# A minibinder for the ribonuclease P protein component

Our target was the ribonuclease P protein component from Kallipyga.

Target sequence: MDGKQTWPQEVRLRKNEDFNRVYRKGKSAFNRDFQIVGCKNSGGSTRFGISLSKKFGKAHDRNRMKRQIKEIIRQNRESFPRGFDFVILPRLKAKEQNYQWLEKSLFHCLSFWSPKKQ

Starting binder: QESLVEEVKKIMKEMIEARKAGKKAKRSTRRLFRNLLDELSSSPSAVVVIDGPKEFAALLEEVEEDDD

Here is the predicted structure of the unmutated complex.
Amino acid sequence: MDGKQTWPQEVRLRKNEDFNRVYRKGKSAFNRDFQIVGCKNSGGSTRFGISLSKKFGKAHDRNRMKRQIKEIIRQNRESFPRGFDFVILPRLKAKEQNYQWLEKSLFHCLSFWSPKKQ
Amino acid sequence: QESLVEEVKKIMKEMIEARKAGKKAKRSTRRLFRNLLDELSSSPSAVVVIDGPKEFAALLEEVEEDDD
């Protein structure tokens, strides 16, 4: 495998069929910065996909958003709800936010799937 | 809050029906959809239970494109 730095395979949703299953079976939570669709998986590790349309912005904006989300996930692996497949759809306003805000906002949106959130 | 979610679901159905017919819903409907979503987004715990999250994502993209 000659890949460069990427998410580990077990953390990443890759196949269109997995995205489609999450969309079909999942529930949406959203806040100002994100829509996240989450669906329980069959007991595997939690996995993430990122969906960005060209309407989000220019290529550099989309690539920066992907890098920020990937880093948030990488830095916080132990903190996510377990056993879920998530698709993360950044809303347009997320483009204007810094990393620290995005980290807080992402976890805020994910809190719907946490067992205890007060 | 619950009434806002139900209103979003109603409007979503209207917009999906328009898309099935190859159209966009009325501009006033699309603006109302966006405004309701923004209002729900002000709550960090807001949950919208959507039968079709993919359609929901497509509708969000549609109304975000409609800035005039």
């Amino acid at each position: 495998m000659d890949g460069k730095q990427t998410w580990p395979q077990e953390v990443r949703l890759r196949k269109n069929e997995d995205f489609n299953r999450v969309y079909r079976k999942g529930k949406s939570a959203f806040n100002r910065d994100f829509q996240i669709v989450g669906c329980k998986n069959s007991g595997g590790s939690t996995r993430f996909g990122i969906s960005l349309s060209k309407k989000f912005g220019k290529a550099h904006d989309r690539n920066r958003m992907k890098r920020q989300i990937k880093e948030i996930i990488r830095q916080n692996r132990e903190s996510f709800p377990r056993g879920f497949d998530f698709v993360i759809l950044p809303r347009l306003k997320a483009k204007e936010q810094n990393y620290q805000w995005l980290e807080k906002s992402l976890f805020h949106c994910l809190s719907f799937w946490s067992p205890k959130k007060q | 809050q619950e009434s806002l979610v139900e209103e979003v679901k109603k409007i979503m159905k209207e917009m999906i029906e328009a898309r099935k017919a190859g159209k966009k819903a009325k501009r006033s409907t699309r603006r109302l959809f966006r405004n309701l979503l923004d209002e729900l987004s002000s709550s960090p715990s807001a949950v919208v239970v959507i039968d079709g999250p993919k359609e929901f994502a497509a509708l969000l993209e549609e109304v975000e494109e409609d800035d005039d």

Every structure and every verdict on binding here was computed, and none was checked by experiment.

## 1. Glu61→Arg

We began in the binder's third helix with Glu61→Arg. The glutamate hydrogen-bonded to target Ser53 and lay against target Lys55. Predicted affinity hardly moved, so the starting binder remained the working design. The arginine gave up both contacts and only grazed the target's Ser51 and Leu89, which suggests that those contacts were dispensable.

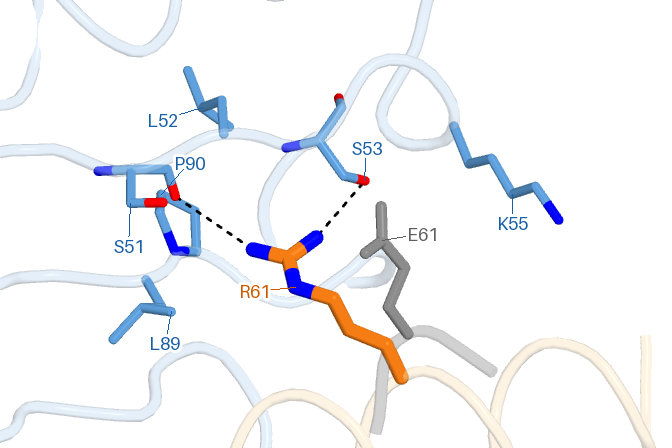
Glu61→Arg near target Ser53, Lys55 and Leu89, with the old side chain gray, the new one orange and target residues blue. Only one of the repeated predictions is pictured each time, with dashes for its possible hydrogen bonds; the description keeps to bonds found in a majority of the models.

## 2. Glu64→Arg

One turn along the helix came Glu64→Arg, at a glutamate that formed a salt bridge with target Arg91. This mutation was predicted to weaken binding, and we kept Glu64. The variant could not be placed reliably on the target. Losing the salt bridge was the likely cause, perhaps compounded by setting one positive charge against another.

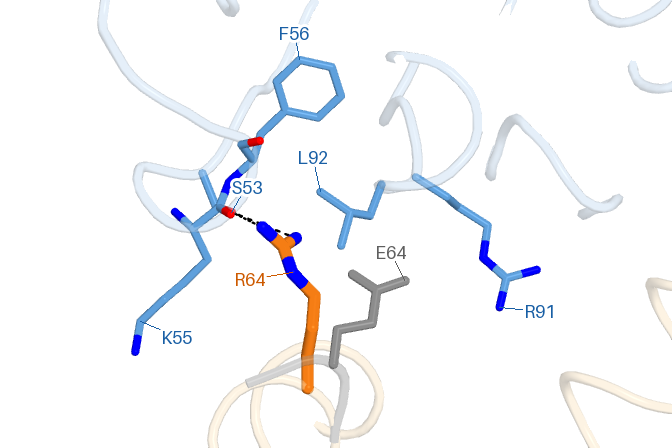
Glu64→Arg beside target Lys55, Arg91 and Leu92.

## 3. Asp38→Asn

In the binder's second helix, Asp38→Asn neutralized a side chain that just brushed target Arg91. The variant scored level with the working design and was not retained.

The asparagine hydrogen-bonded to Arg91. Elsewhere, binder Val47 met target Ala29 and binder Ile50 met target Phe30, while binder Pro53 left target Tyr23. Notice that new contacts did not amount to a better design; the gains and losses may have cancelled.

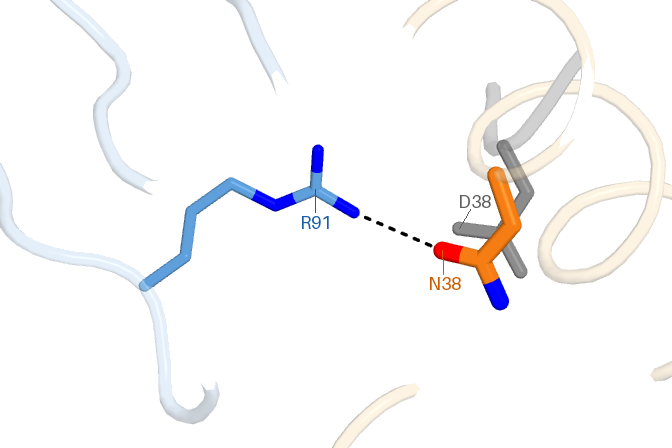
Asp38→Asn with target Arg91.

## 4. Ser41→Trp, Ile50→Arg and Ala57→Tyr

This round enlarged three side chains: Ser41→Trp in helix 2, Ile50→Arg in the following loop and Ala57→Tyr in helix 3. The serine sat against target Asn31 and Arg32 and hydrogen-bonded to Arg91. The isoleucine skimmed target Gly26 and Ser28, and the alanine skimmed target Gln35 and Leu89.

Predicted affinity fell, and all three were dropped. No dependable model of the complex emerged. Crowding was a plausible cause, though we could not assign it to any one mutation.

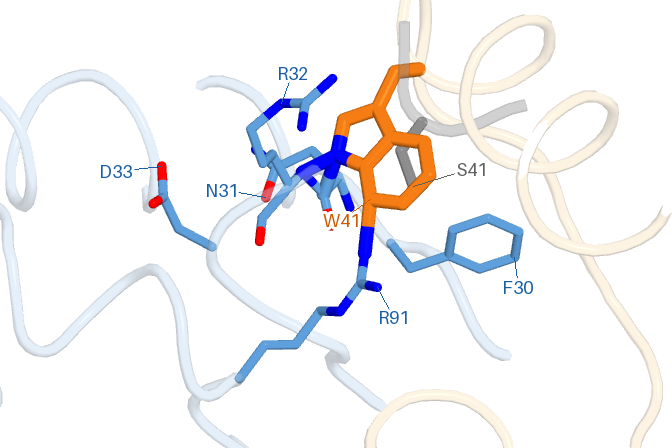
Ser41→Trp among target Phe30, Asn31, Arg32 and Arg91.

## 5. Leu37→Lys, Leu60→Ile and Glu64→Gln

Next came Leu37→Lys, Leu60→Ile and Glu64→Gln. Leu37, in helix 2, rested on target Phe30, while in helix 3 Leu60 touched target Gln35 and Glu64 paired with target Arg91.

The trio scored below the working design and was set aside. With its placement uncertain, we had only chemistry to go on: lysine brought charge to a hydrophobic contact, and glutamine could not form a salt bridge. Either might have contributed, as might the change of shape at position 60.

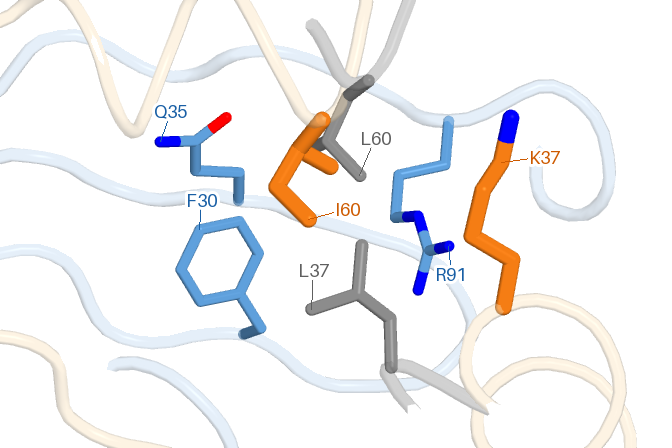
Leu60→Ile and Leu37→Lys with target Phe30, Gln35 and Arg91.

## 6. Asp38→Glu, Asp51→Asn and Leu60→Val

Here the mutations were Asp38→Glu, Asp51→Asn and Leu60→Val. Asp38 was at the fringe of target Arg91, the loop residue Asp51 had no lasting partner, and Leu60 leaned on target Gln35.

The variant was predicted to bind about as well, so the working design stood. Glu38 lightly touched target Lys93, Asn51 still had no partner, and Val60 made only glancing contact with target Arg91. Apparently the leucine's packing on Gln35 could be spared, at least in this combination.

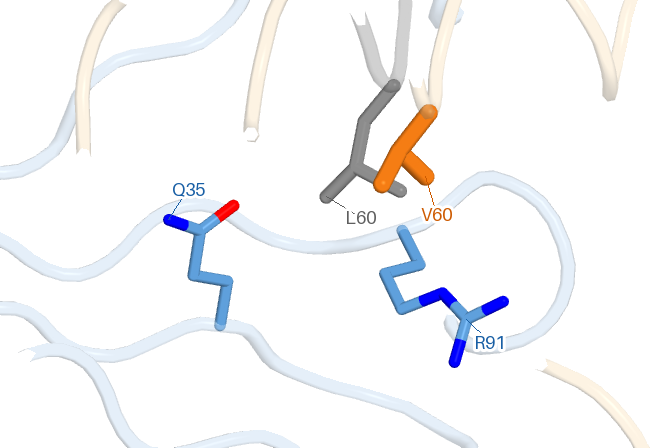
Leu60→Val near target Gln35 and Arg91.

## 7. Leu37→Gly, Leu60→Pro and Glu61→Gln

We then had Leu37→Gly, Leu60→Pro and Glu61→Gln. The leucines contacted target Phe30 and Gln35, respectively, and the glutamate contacted target Ser53 and Lys55.

This set was predicted to bind worse and went no further. It yielded no trustworthy binding geometry. Glycine makes a helix more flexible and proline breaks its backbone hydrogen bonding, so the binder's own structure may have suffered along with its contacts.

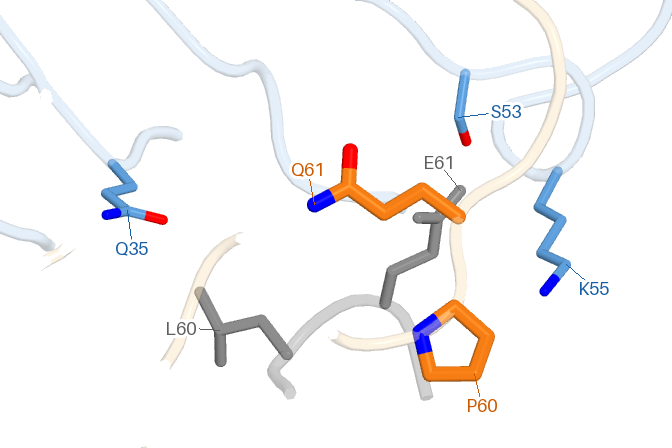
Glu61→Gln and Leu60→Pro near target Gln35, Ser53 and Lys55, with the variant overlaid on the earlier design's pose.

## 8. Glu64→Leu

Glu64→Leu put a hydrocarbon side chain in place of the acid paired with target Arg91. Predicted affinity dropped, and the glutamate stayed. Again, the binder's position was unresolved. Leucine is uncharged and suits helices, so charge repulsion could not explain this result. What it shared with arginine and glutamine at this position was the missing negative charge, which pointed to the salt bridge itself.

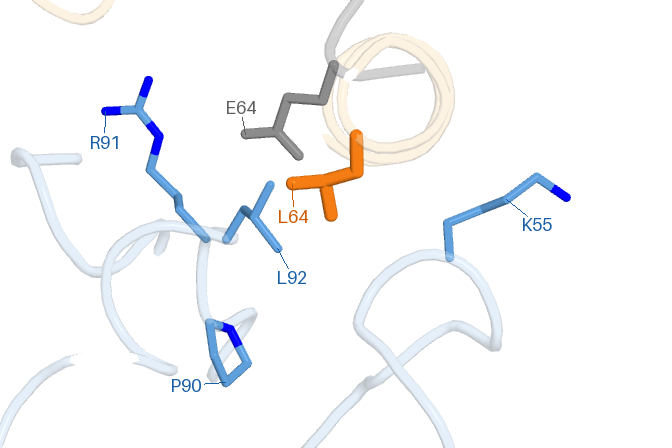
Glu64→Leu beside target Lys55, Arg91 and Leu92.

## 9. Leu40→Met and Phe56→Tyr

Leu40→Met and Phe56→Tyr altered two neighbors of target Phe30. Leu40 reached it from helix 2, and Phe56 from helix 3, where it also touched target Gln35.

Together they were predicted to weaken binding, and neither was kept. There was no reliable complex to inspect. Both swaps look mild on paper, so this patch may have been sensitive to exact shape or polarity, but the pair could not tell us which swap mattered.

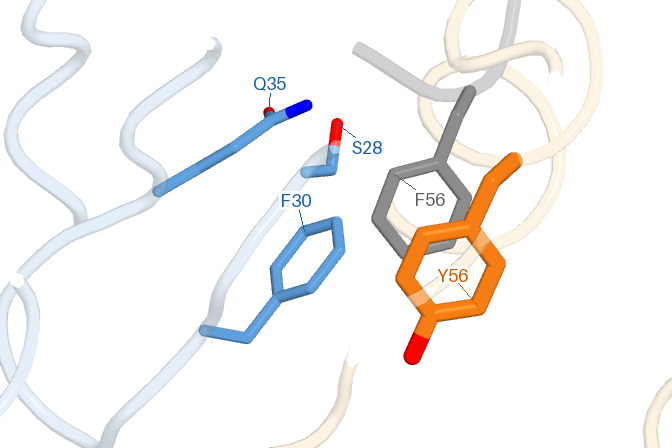
Phe56→Tyr with target Ser28, Phe30 and Gln35.

## 10. Leu37→Phe, Asp51→Val and Glu65→Ile

This round combined Leu37→Phe, Asp51→Val and Glu65→Ile. Leu37 lay on target Phe30, Asp51 had no persistent contact, and Glu65, late in helix 3, packed against target Lys55 and formed a salt bridge with it.

The variant scored below the working design, which we retained. It found no convincing position on the target. A ring may have been too bulky at position 37, or removing two acids may have reduced attraction to this basic protein; the effects could not be separated.

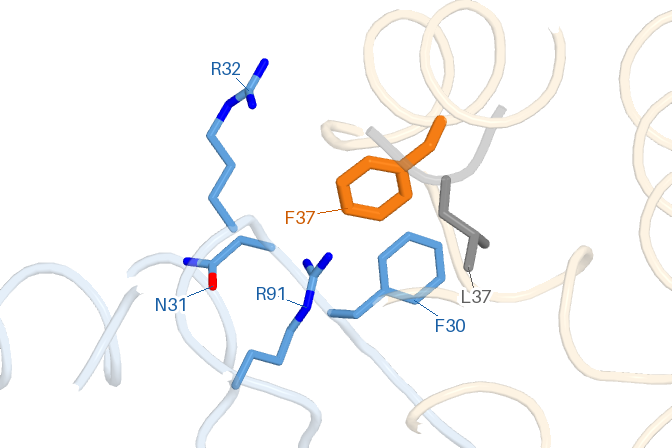
Leu37→Phe near target Phe30, Asn31, Arg32 and Arg91.

## 11. Phe56→Tyr

Now Phe56→Tyr appeared alone, adding a hydroxyl to the ring that touched target Phe30 and Gln35. The binder was predicted to bind more weakly, and the mutation was discarded. Its docking was uncertain, but the hydroxyl may have lacked room or a hydrogen-bond partner. This mutation could therefore have accounted for round 9, leaving the methionine's effect unknown.

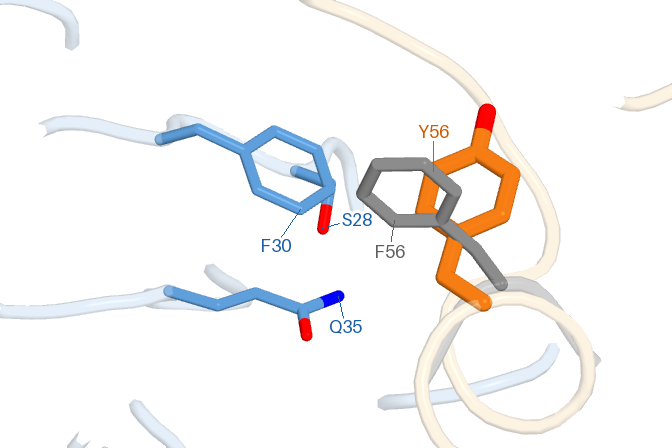
Phe56→Tyr alongside target Ser28, Phe30 and Gln35.

## 12. Leu40→Lys

Back in helix 2, Leu40→Lys replaced a leucine that lay against target Phe30. Predicted affinity fell, so we stayed with leucine. The models offered no firm placement. Presumably a charged group was poorly accommodated in this hydrophobic cluster, where it would have had to shed water.

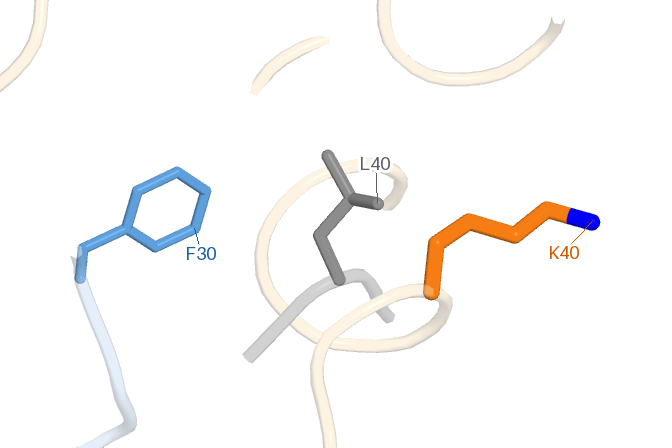
Leu40→Lys near target Phe30, with the variant superimposed on the earlier design's pose.

## 13. Leu37→Ala and Leu60→Phe

Leu37→Ala shortened a side chain touching target Phe30, while Leu60→Phe enlarged one touching target Gln35. The pair was predicted to bind worse and was left behind. No well-defined complex came out. A gap at position 37 or crowding at position 60 could each have been responsible.

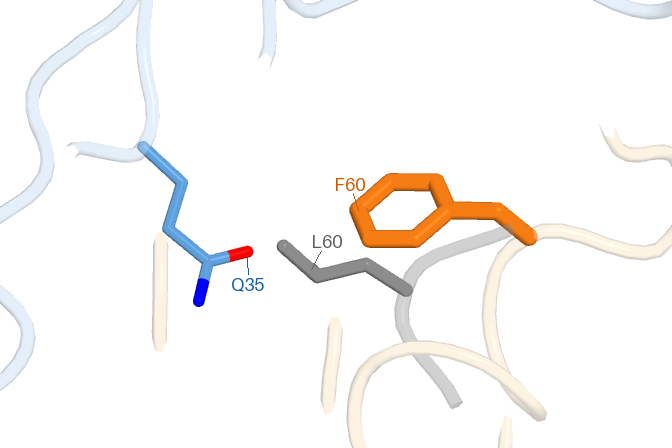
Leu60→Phe near target Gln35, with the variant placed on the earlier design's pose.

## 14. Leu40→Asp

Leu40→Asp brought a negative charge to the leucine's place beside target Phe30. It scored below the working design, and Leu40 remained. The binding geometry was again unsettled. Since charges of both signs had fared poorly here, the simplest reading was that this position needed to stay nonpolar, whether for the interface or for the binder's own core.

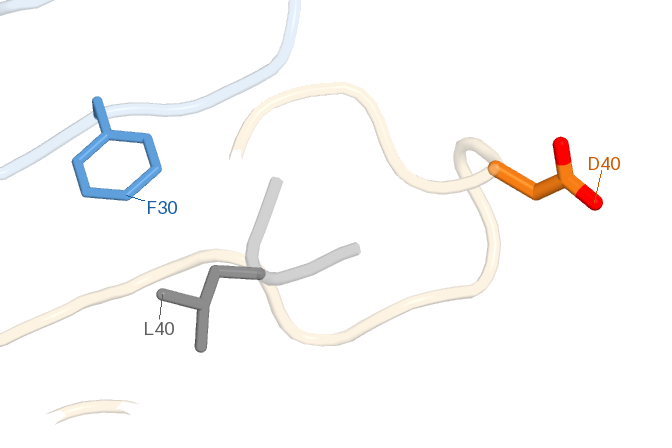
Leu40→Asp near target Phe30, with the variant overlaid on the earlier design's pose.

## 15. Val8→Met, Ile50→Val and Glu65→Thr

The next set spanned the binder: Val8→Met, Ile50→Val and Glu65→Thr. Val8, in helix 1, had no regular contact with the target. Ile50 brushed target Gly26 and Ser28, and Glu65 held its salt bridge to target Lys55.

Predicted affinity rose, and the triple mutant became the working design. Met8 reached target Phe30, and the backbone of Val50 hydrogen-bonded to that of target Ser28. Thr65 still lay against Lys55, though without a salt bridge.

The longer methionine may have filled out the hydrophobic cluster, and the smaller valine may have let the loop approach the target's strand. No mutation was tested alone, so the credit belonged to the set.

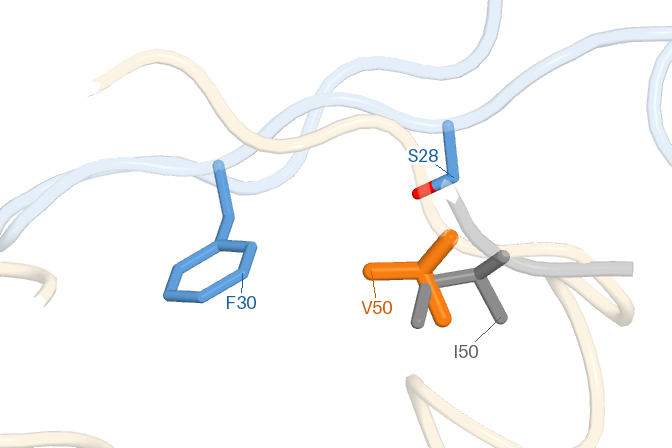
Ile50→Val with target Ser28 and Phe30, the old binder superimposed on the new pose.

## 16. Ser45→Asp

In the loop, Ser45→Asp changed a residue that only just reached target His108. Predicted binding was essentially unchanged, and we kept the serine. The aspartate touched the histidine just as lightly, probably too peripheral for its charge to matter.

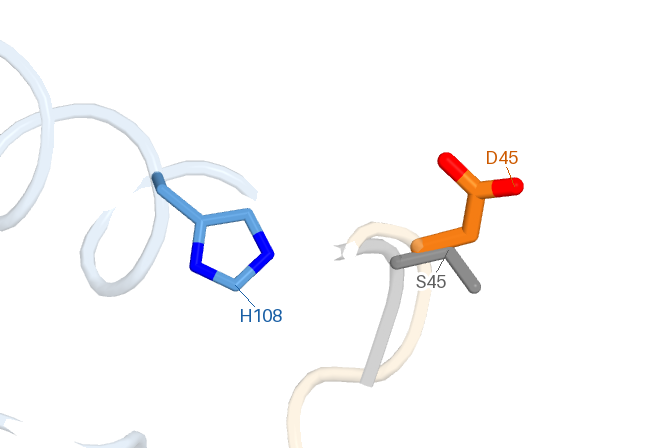
Ser45→Asp beside target His108.

## 17. Leu37→Ile and Ser41→Thr

Leu37→Ile and Ser41→Thr placed beta-branched side chains on successive turns of helix 2. Leu37 contacted target Phe30, while Ser41 lay against target Arg32 and hydrogen-bonded to Arg91.

The pair was predicted to strengthen binding, and both joined the working design. Ile37 stayed on target Phe30, and Thr41 packed against Phe30, Asn31 and Arg32, without the hydrogen bond to Arg91. In the binder's loop, Pro44 gained contact with target Trp101 and Val47 with target Cys109, while binder Leu40 came away from Phe30.

Small changes of shape seem to have reseated the helix and loop, although we could not divide the benefit between the two mutations.

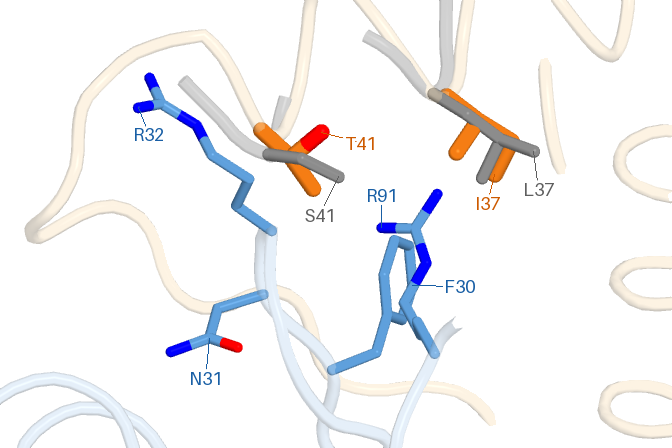
Ser41→Thr and Leu37→Ile with target Phe30, Asn31, Arg32 and Arg91.

## 18. Ala46→Glu and Phe56→Asp

Ala46→Glu and Phe56→Asp introduced two acids. The loop alanine grazed target Phe30 and Asn31, and the phenylalanine packed against target Phe30 and Gln35.

Predicted affinity fell sharply, and neither was adopted. The variant had no credible placement. Trading an aromatic ring for a small charged group was the likelier culprit, given that even tyrosine had been disfavored there, but Glu46 may have contributed.

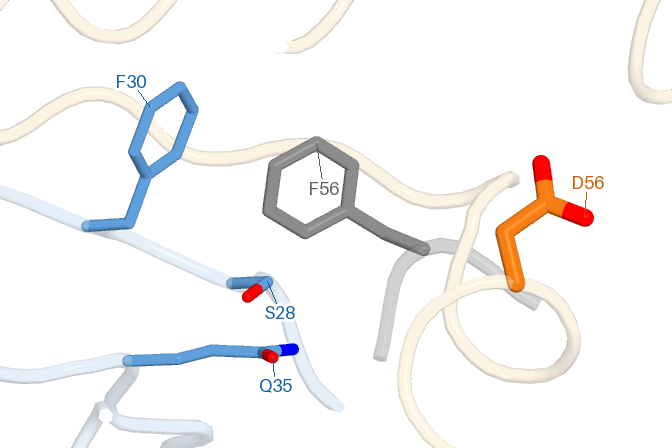
Phe56→Asp near target Ser28, Phe30 and Gln35, with the variant laid over the earlier design's pose.

## 19. Val49→Glu

Val49→Glu put an acid in the loop, where valine rested on target Phe112. This variant was predicted to bind more tightly and became the working design. The glutamate still packed on Phe112, presumably through the hydrocarbon part of its side chain. Its charge may have suited the basic target, but no new salt bridge appeared, and the contacts did not explain the gain.

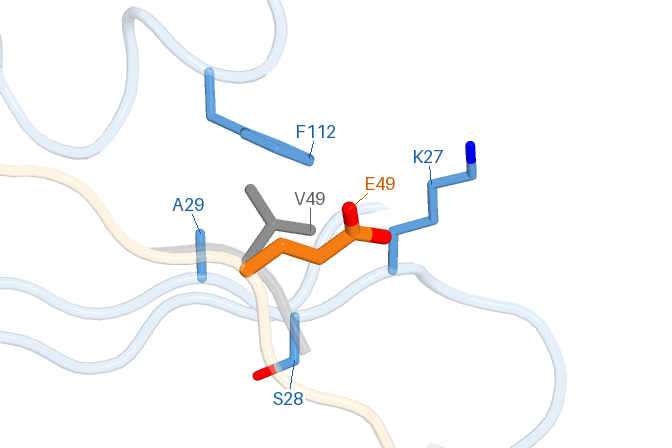
Val49→Glu near target Lys27, Ser28, Ala29 and Phe112.

## What this target wants from a binder

The design from round 19 was the best overall. It scored far above the starting binder, with a confidently predicted interface, and carried Val8→Met, Leu37→Ile, Ser41→Thr, Val49→Glu, Ile50→Val and Glu65→Thr.

Final binder: QESLVEEMKKIMKEMIEARKAGKKAKRSTRRLFRNLIDELTSSPSAVVEVDGPKEFAALLEEVETDDD

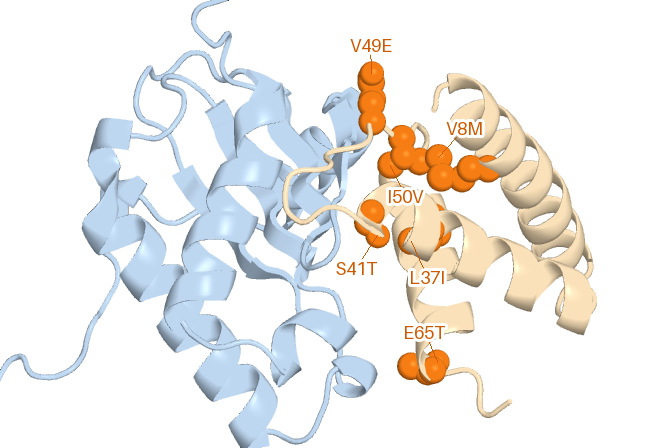
The whole final complex, with the target pale blue, the binder pale orange and the side chains that differ from the start as orange spheres.

Above all, the predictions favored a close-fitting, largely nonpolar cluster around target Phe30, built from binder Met8, Ile37, Thr41, Val48, Val50 and Phe56. Position 56 did best as phenylalanine, while a medium aliphatic residue at 37 paired well with a small, branched one at 41.

They also favored a loop lying along the target's strand, with the backbones of binder Val48 and Val50 hydrogen-bonded to target Phe30 and Ser28. Binder Pro44, Val47 and Glu49 extended the interface to target Trp101, Cys109 and Phe112, respectively.

Charge was favored at particular places. Binder Glu64 paired with target Arg91, and every variant that replaced it scored lower. Binder Asp38 paired with target Lys93 in the final model, although earlier changes at 38 had made little difference, as had those at 45 and, taken alone, 61.

The predictions argued against charge at binder position 40, a hydroxyl on the ring at 56 and loss of the acid at 64. More tentatively, because these came only in combinations, they disfavored large aromatics at 37, 41, 57 or 60, a charged or very small residue at 37, an acid at 56, and glycine or proline within the contacting helices.